# Shaping a nanobody against a DUF1488 domain-containing protein

A phenylalanine projects from a helix of the target, a DUF1488 domain-containing protein, with glutamates nearby and an exposed strand edge alongside. The binder for this site is a nanobody of 116 residues.

Target sequence: MEFEDAASWDDKFSGVKFAAKAAGKRYIFAVSRSALIDFFQTADTKEQAFLNFEENRSRFERLATRRVVEEKLPHDDGPIVITYLICIEYQL

Starting nanobody: QLQLVESGGGLVQAGGSMRLSCAASGSIIGKAMGWHRQAPGKQRELVAAIKGGRTLYDDSVKGRFTISRDNTKNTVYLQMNSLKVEDTAVYYCARLELGPRRALYWGQGTQVTVSS

Backbone model:
């Protein structure tokens, strides 16, 4: 998967969205606040959430790829959510 | 001590463009840098961040604002396009990593006013 360099913060979701392309399809992923803050046990700020994401970006990208491939998730059924429990299940 | 000085703010009509600059007194290579804004009566909030070649934008500015950096000038930029009245705020540059001091490094801020 070819991951895009730009990510975004969604205030209603309270987390980071990022995207990738594969085989002409664009997948959107959304990493929850629990995955960014509680899993890493850091201060609960938007700045810290961004830092946690960027310092572990390759791990999130690998997890996102595994979910799409292994679970055969569609590209067009809304964002693929990565929660604290998903991080545990996939051994982030 | 790292000092950050913002410039480029001013008055602009809705739909217009403006570029903010943040000059750093020391190297920002490899550091996460951000632009925050504080609208009247609101809390200061991160709107754009950059670390290396990676960026993050608040959804309210995604597609309109672009954060960038010039490492040779120790400068961070915020290009703001398609400006809206709700973008009116004081914009602050910051280094985002908390060190042993547990505080962000802030600039003094630059006022951006978008008129309709």
């Amino acid at each position: 998967m070819e991951f895009e360099d730009a990510a975004s913060w969604d205030d209603k979701f309270s987390g980071v969205k990022f995207a990738a392309k594969a085989a002409g399809k664009r997948y959107i992923f959304a990493v929850s606040r629990s995955a960014l803050i509680d899993f890493f046990q850091t201060a609960d700020t938007k700045e810290q959430a961004f830092l946690n994401f960027e310092e572990n970006r390759s791990r999130f990208e690998r997890l996102a790829t595994r979910r799409v491939v292994e679970e055969k998730l569609p590209h067009d059924d809304g964002p693929i959510v990565i929660t604290y429990l998903i991080c545990i299940e996939y051994q982030l | 001590q790292l000092q950050l000085v913002e410039s480029g703010g001013g008055l602009v009509q809705a739909g217009g463009s403006m570029r903010l600059s943040c000059a750093a007194s020391g190297s920002i290579i490899g550091k996460a840098m951000g632009w925050h804004r504080q609208a009247p009566g609101k809390q200061r909030e991160l709107v754009a961040a950059i670390k290396g070649g990676r960026t993050l934008y608040d959804d309210s500015v995604k597609g309109r604002f672009t954060i960038s950096r010039d490492n040779t000038k120790n400068t961070v930029y915020l290009q703001m396009n398609s400006l809206k009245v709700e973008d009116t705020a004081v914009y602050y540059c910051a280094r985002l990593e908390l060190g042993p001091r547990r505080a962000l490094y802030w600039g003094q801020g630059t006022q951006v006013t978008v008129s309709s």

Numbering runs sequentially along each chain, without an antibody scheme, and residues are the nanobody's unless marked as the target's. All structures and effects here come from computation, not experiment. Each variant is built on and compared with the template, the best design so far.

## CDR2 and its neighbours

Is L56->R + E97->V likely to gain or lose affinity? It is predicted to lose a great deal. L56 rests against target S8, V16 and F50, and E97 in CDR3 against target L51. The variant cannot be placed reliably, perhaps because arginine brings charge into a largely nonpolar spot.

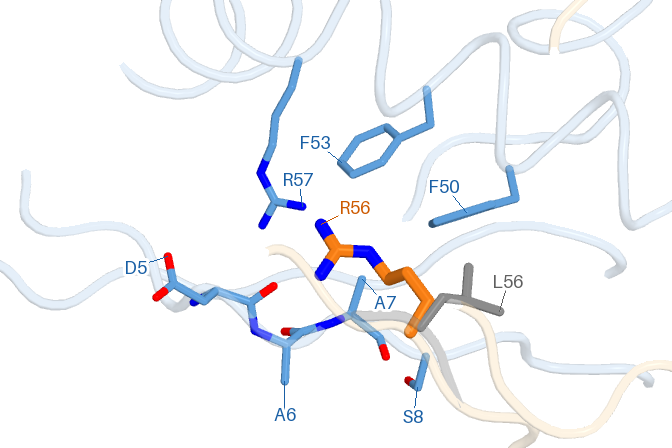
L56->R on the template's pose near target S8, F50 and R57, with the old side chain gray, the new one orange and target residues blue. In every panel, a dashed line is a polar contact in that particular model; only those that persist from model to model count as bonds in the text.

Before you order A32->R + Y57->V, does it hurt binding? Yes, predicted binding suffers badly. A32 in CDR1 grazes target F50 and L51, while Y57 hydrogen-bonds backbone to backbone with target A7 and W9. No dependable complex emerges. Valine can make those backbone bonds too, so crowding by arginine is plausible, though unproven.

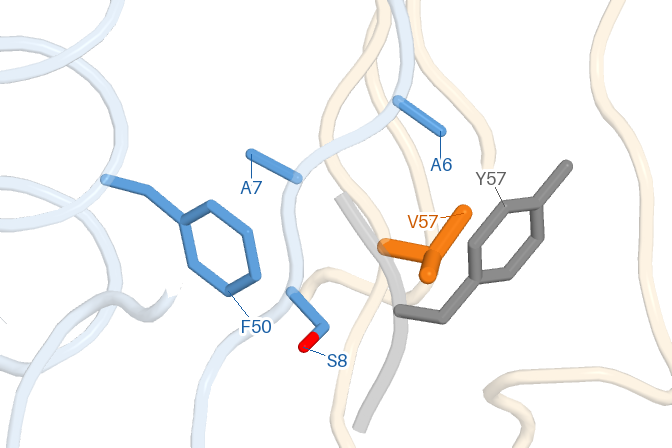
Y57->V beside target A6, A7, S8 and F50.

Should you expect K51->G + D58->L to boost binding? No, expect a steep decline. K51 lies against target F50 and forms a salt bridge with target E55, while D58 pairs with target K46. Removing both charges may explain why the variant finds no settled position.

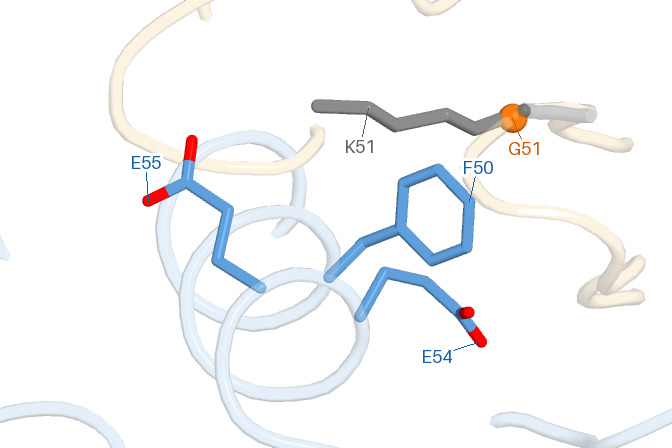
K51->G on the template's pose near target F50, E54 and E55.

Does I50->Y + K51->N stand to gain or lose affinity? A large loss is predicted, with no trustworthy pose. I50 only brushes target F50, and tyrosine may be too bulky there. Asparagine, short and neutral, cannot reproduce the salt bridge from K51 to target E55.

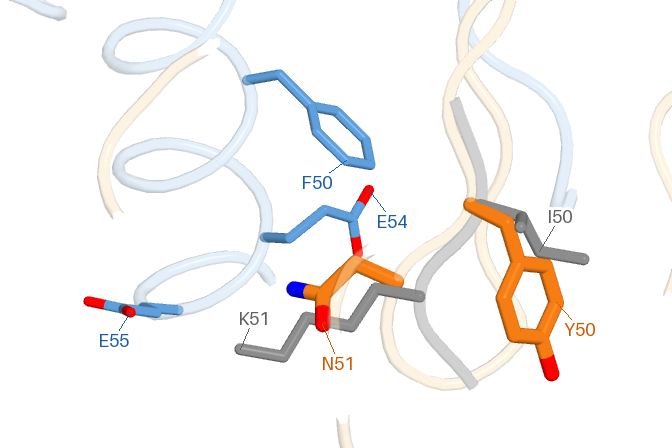
I50->Y + K51->N on the template's pose near target F50, E54 and E55.

Would R54->H + T55->H hurt binding? Yes, modelled binding suffers severely. R54 forms salt bridges with target D5 and E61, and the T55 backbone bonds to target D5 and A7. The new contacts are uncertain, but histidine, shorter and mostly uncharged, is probably a poor stand-in for arginine.

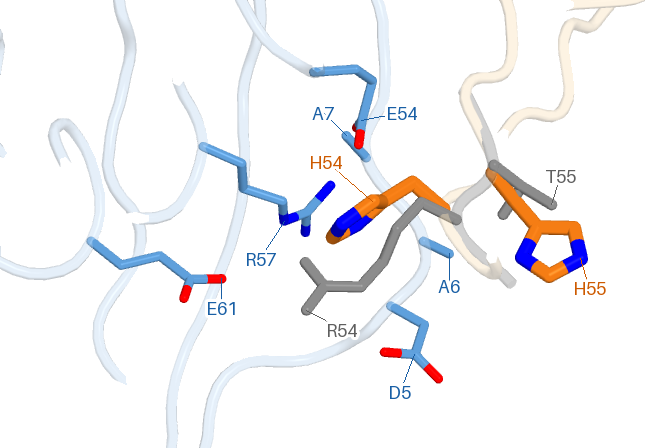
R54->H + T55->H on the template's pose near target D5, A7, E54 and E61.

## CDR3 and the target helix

Can you expect a boost from E97->L + L104->D? No, expect a sharp drop. E97 contacts target L51, and L104 lies against target E47. The variant has no clear placement; one possible reason is repulsion between the new aspartate and that target glutamate.

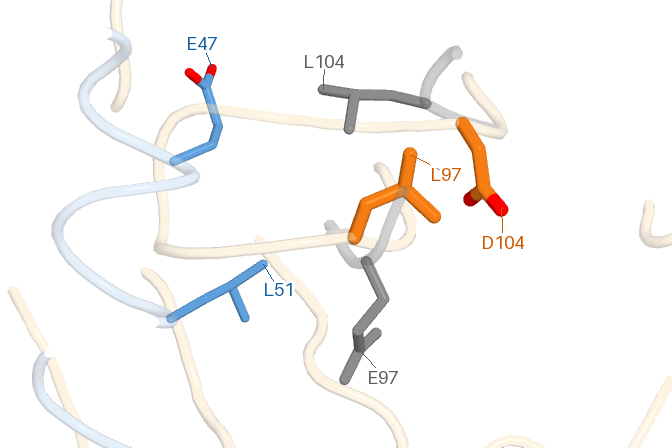
E97->L + L104->D on the template's pose near target E47 and L51.

Which way is affinity likely to move with L96->W + E97->W? It is predicted to fall far. L96 and E97 sit against target F50 and L51 respectively. Although that surface is hydrophobic, two tryptophans yield no convincing complex, suggesting limited room.

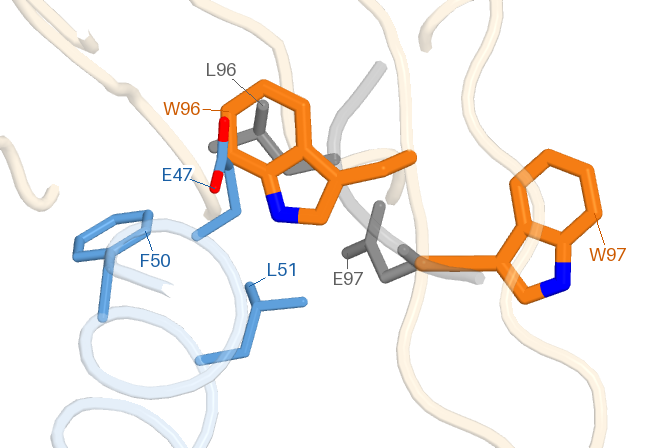
L96->W + E97->W beside target E47, F50 and L51.

## The strand edge and the helix flank

Before Y57->M + L98->S goes on the order sheet, does it hurt binding? No, it is predicted to help, and this variant becomes the template. M57 keeps the backbone bonds to target A7 and W9, so these need no aromatic ring. Where L98 skims target Q48, the small, polar S98 also lightly touches target L51 and E55. L56 gains packing against target W9, but neither substitution can be credited alone.

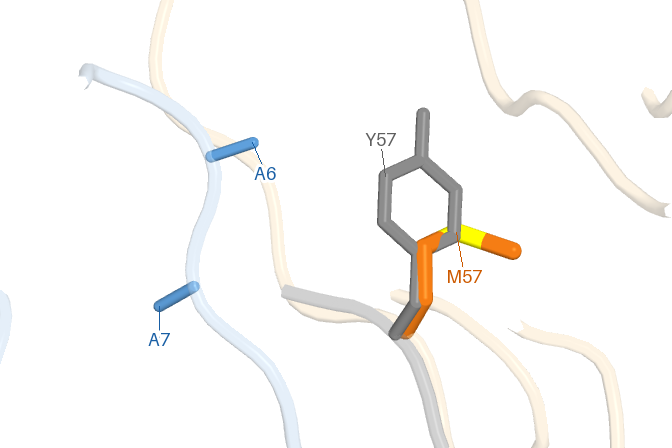
Y57->M beside target A6 and A7.

Should I50->Y + S98->N strengthen binding? No, expect a large decline. Light contacts from I50 to target F50 and from S98 to the helix give way to an unresolved pose. Both variants carrying Y50 fare badly, which casts suspicion on it without isolating it.

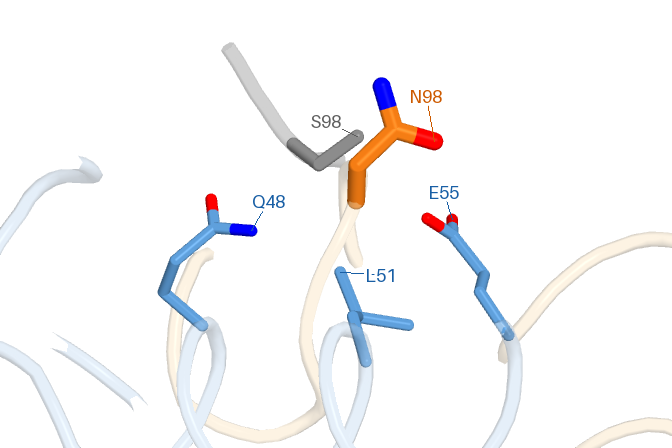
S98->N on the template's pose near target Q48, L51 and E55.

Is L56->F + G99->S likely to raise or lower affinity? The prediction is much lower. F56 touches the same residues as leucine, target A7, S8, W9, V16 and F50, and S99 retains glycine's backbone bond to target Q48. Framework L46 loses its backbone hydrogen bond to target K46, but the contacts otherwise explain little.

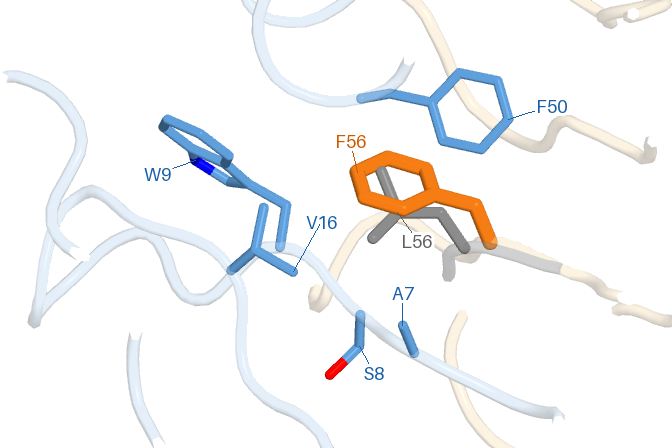
L56->F among target A7, S8, W9, V16 and F50.

Does M57->G + D58->A harm binding? Yes, computed binding suffers greatly. G57 preserves the strand pairing, but A58 loses the salt bridge to target K46 and merely grazes target W9. The nanobody shifts, L46 lets go of target K46, and D59 loses its hydrogen bond to target S8. D58 may therefore be an anchor despite the like charge of nearby target D11, though glycine could also loosen the strand.

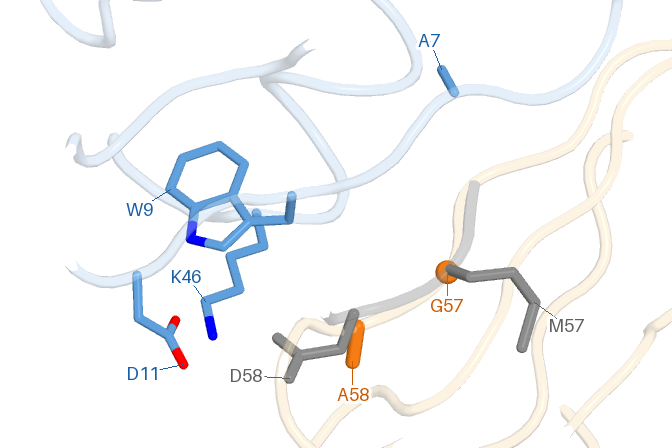
M57->G + D58->A near target A7, W9, D11 and K46.

Would you expect M57->Y + G99->S to improve binding? A steep decline is predicted. The template's backbone bonds, from M57 to target A7 and W9 and from G99 to target Q48, cannot be followed into a reliable new pose. Tyrosine supports the strand pairing in the starting design, so suspicion leans toward S99, now present in two poor variants.

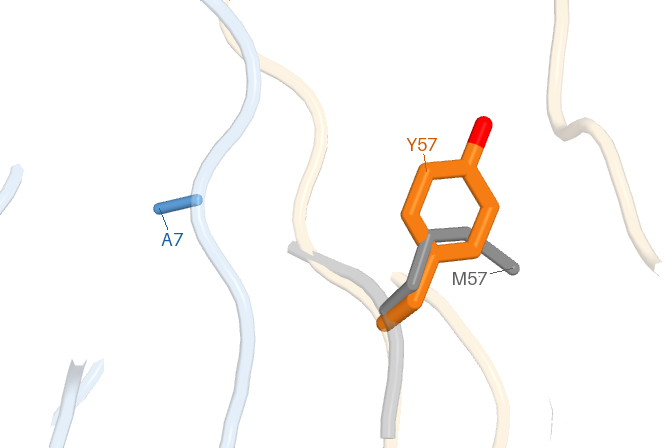
M57->Y on the template's pose near target A7.

## The hydrophobic patch and the CDR3 loop

Is L56->M + R101->G likely to gain or lose affinity? It is predicted to gain, and both substitutions join the template. M56 keeps leucine's contacts except target V16, and K51 picks up packing against target F50. Neither R101 nor G101 holds a steady contact. Flexible methionine may fit better, or glycine may relax the loop.

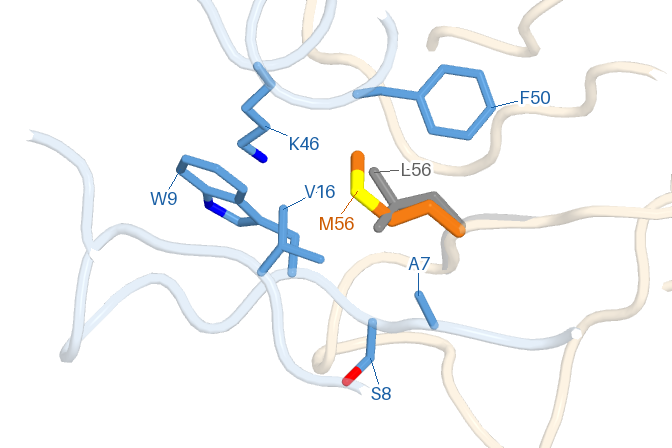
L56->M among target A7, S8, W9, V16 and F50.

If you order P100->S + R102->G, will binding suffer? No, predicted binding improves, making this the new template. P100 and R102 make no lasting target contact, nor does S100, but G102 brushes target T45, E47, Q48 and L51. The G101 backbone gains a hydrogen bond to target T45, suggesting that a slimmer, more pliable loop settles closer.

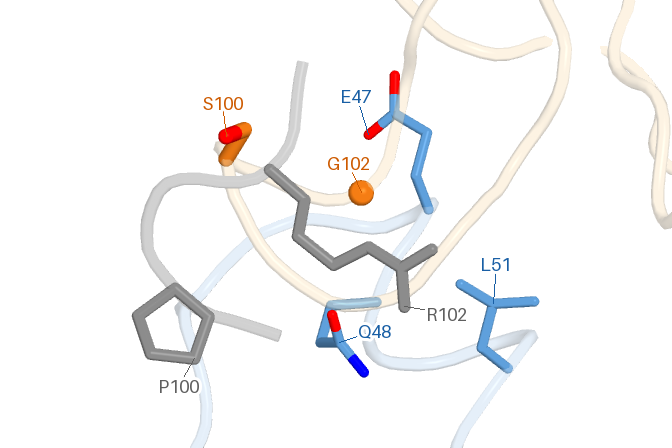
P100->S + R102->G near target E47, Q48 and L51, with the old binder laid onto the new pose.

Should you expect K51->F + M56->L to boost binding? No, expect a decline. F51 keeps lysine's contact with target F50 and adds target E54, while L56 loses methionine's contact with target A7. The cost may lie in that loss, or in removing a positive charge beside the target's glutamates.

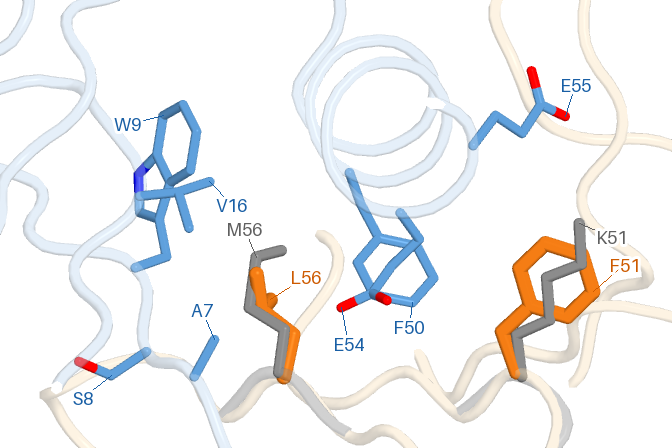
K51->F + M56->L near target A7, W9, F50, E54 and E55.

Is A49->I + G99->M headed for higher or lower affinity? Far lower, by prediction, with no secure pose. A49 sits against target F50, and G99 now just skims target Q48. Either larger side chain could hold the helix away.

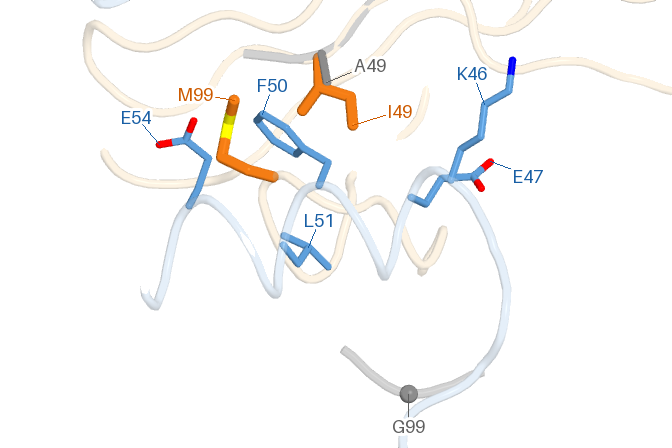
A49->I + G99->M on the template's pose near target E47, F50 and L51.

## The whole interface

The best design carries L56->M + Y57->M + L98->S + P100->S + R101->G + R102->G and is predicted to bind far better than the start.

Final nanobody: QLQLVESGGGLVQAGGSMRLSCAASGSIIGKAMGWHRQAPGKQRELVAAIKGGRTMMDDSVKGRFTISRDNTKNTVYLQMNSLKVEDTAVYYCARLESGSGGALYWGQGTQVTVSS

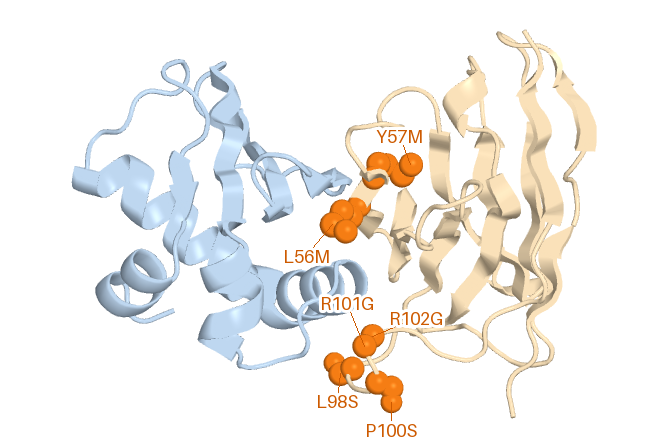
The final complex, with the target pale blue, the binder pale orange and side chains that differ from the start as orange spheres.

The predictions favor a binder that pairs its backbone at positions 55, 57 and 59 with target A7 and W9, and surrounds target F50 with small A49, long K51, flexible M56 and aliphatic L96. They favor keeping the charges of R54, D58 and D59 opposite target D5, K46 and K17 respectively, with H36 and L46 against target E47. In CDR3 they favor serine and glycine, with S98 bonding to target Q48, the G101 backbone bonding to target T45, and position 99 left as glycine.

Because substitutions come in pairs, the warnings are inferences: avoid extra bulk at 49, 50, 96 and 97, a charge or ring at 56, an acid facing target E47, and loss of the charges at 51, 54 and 58.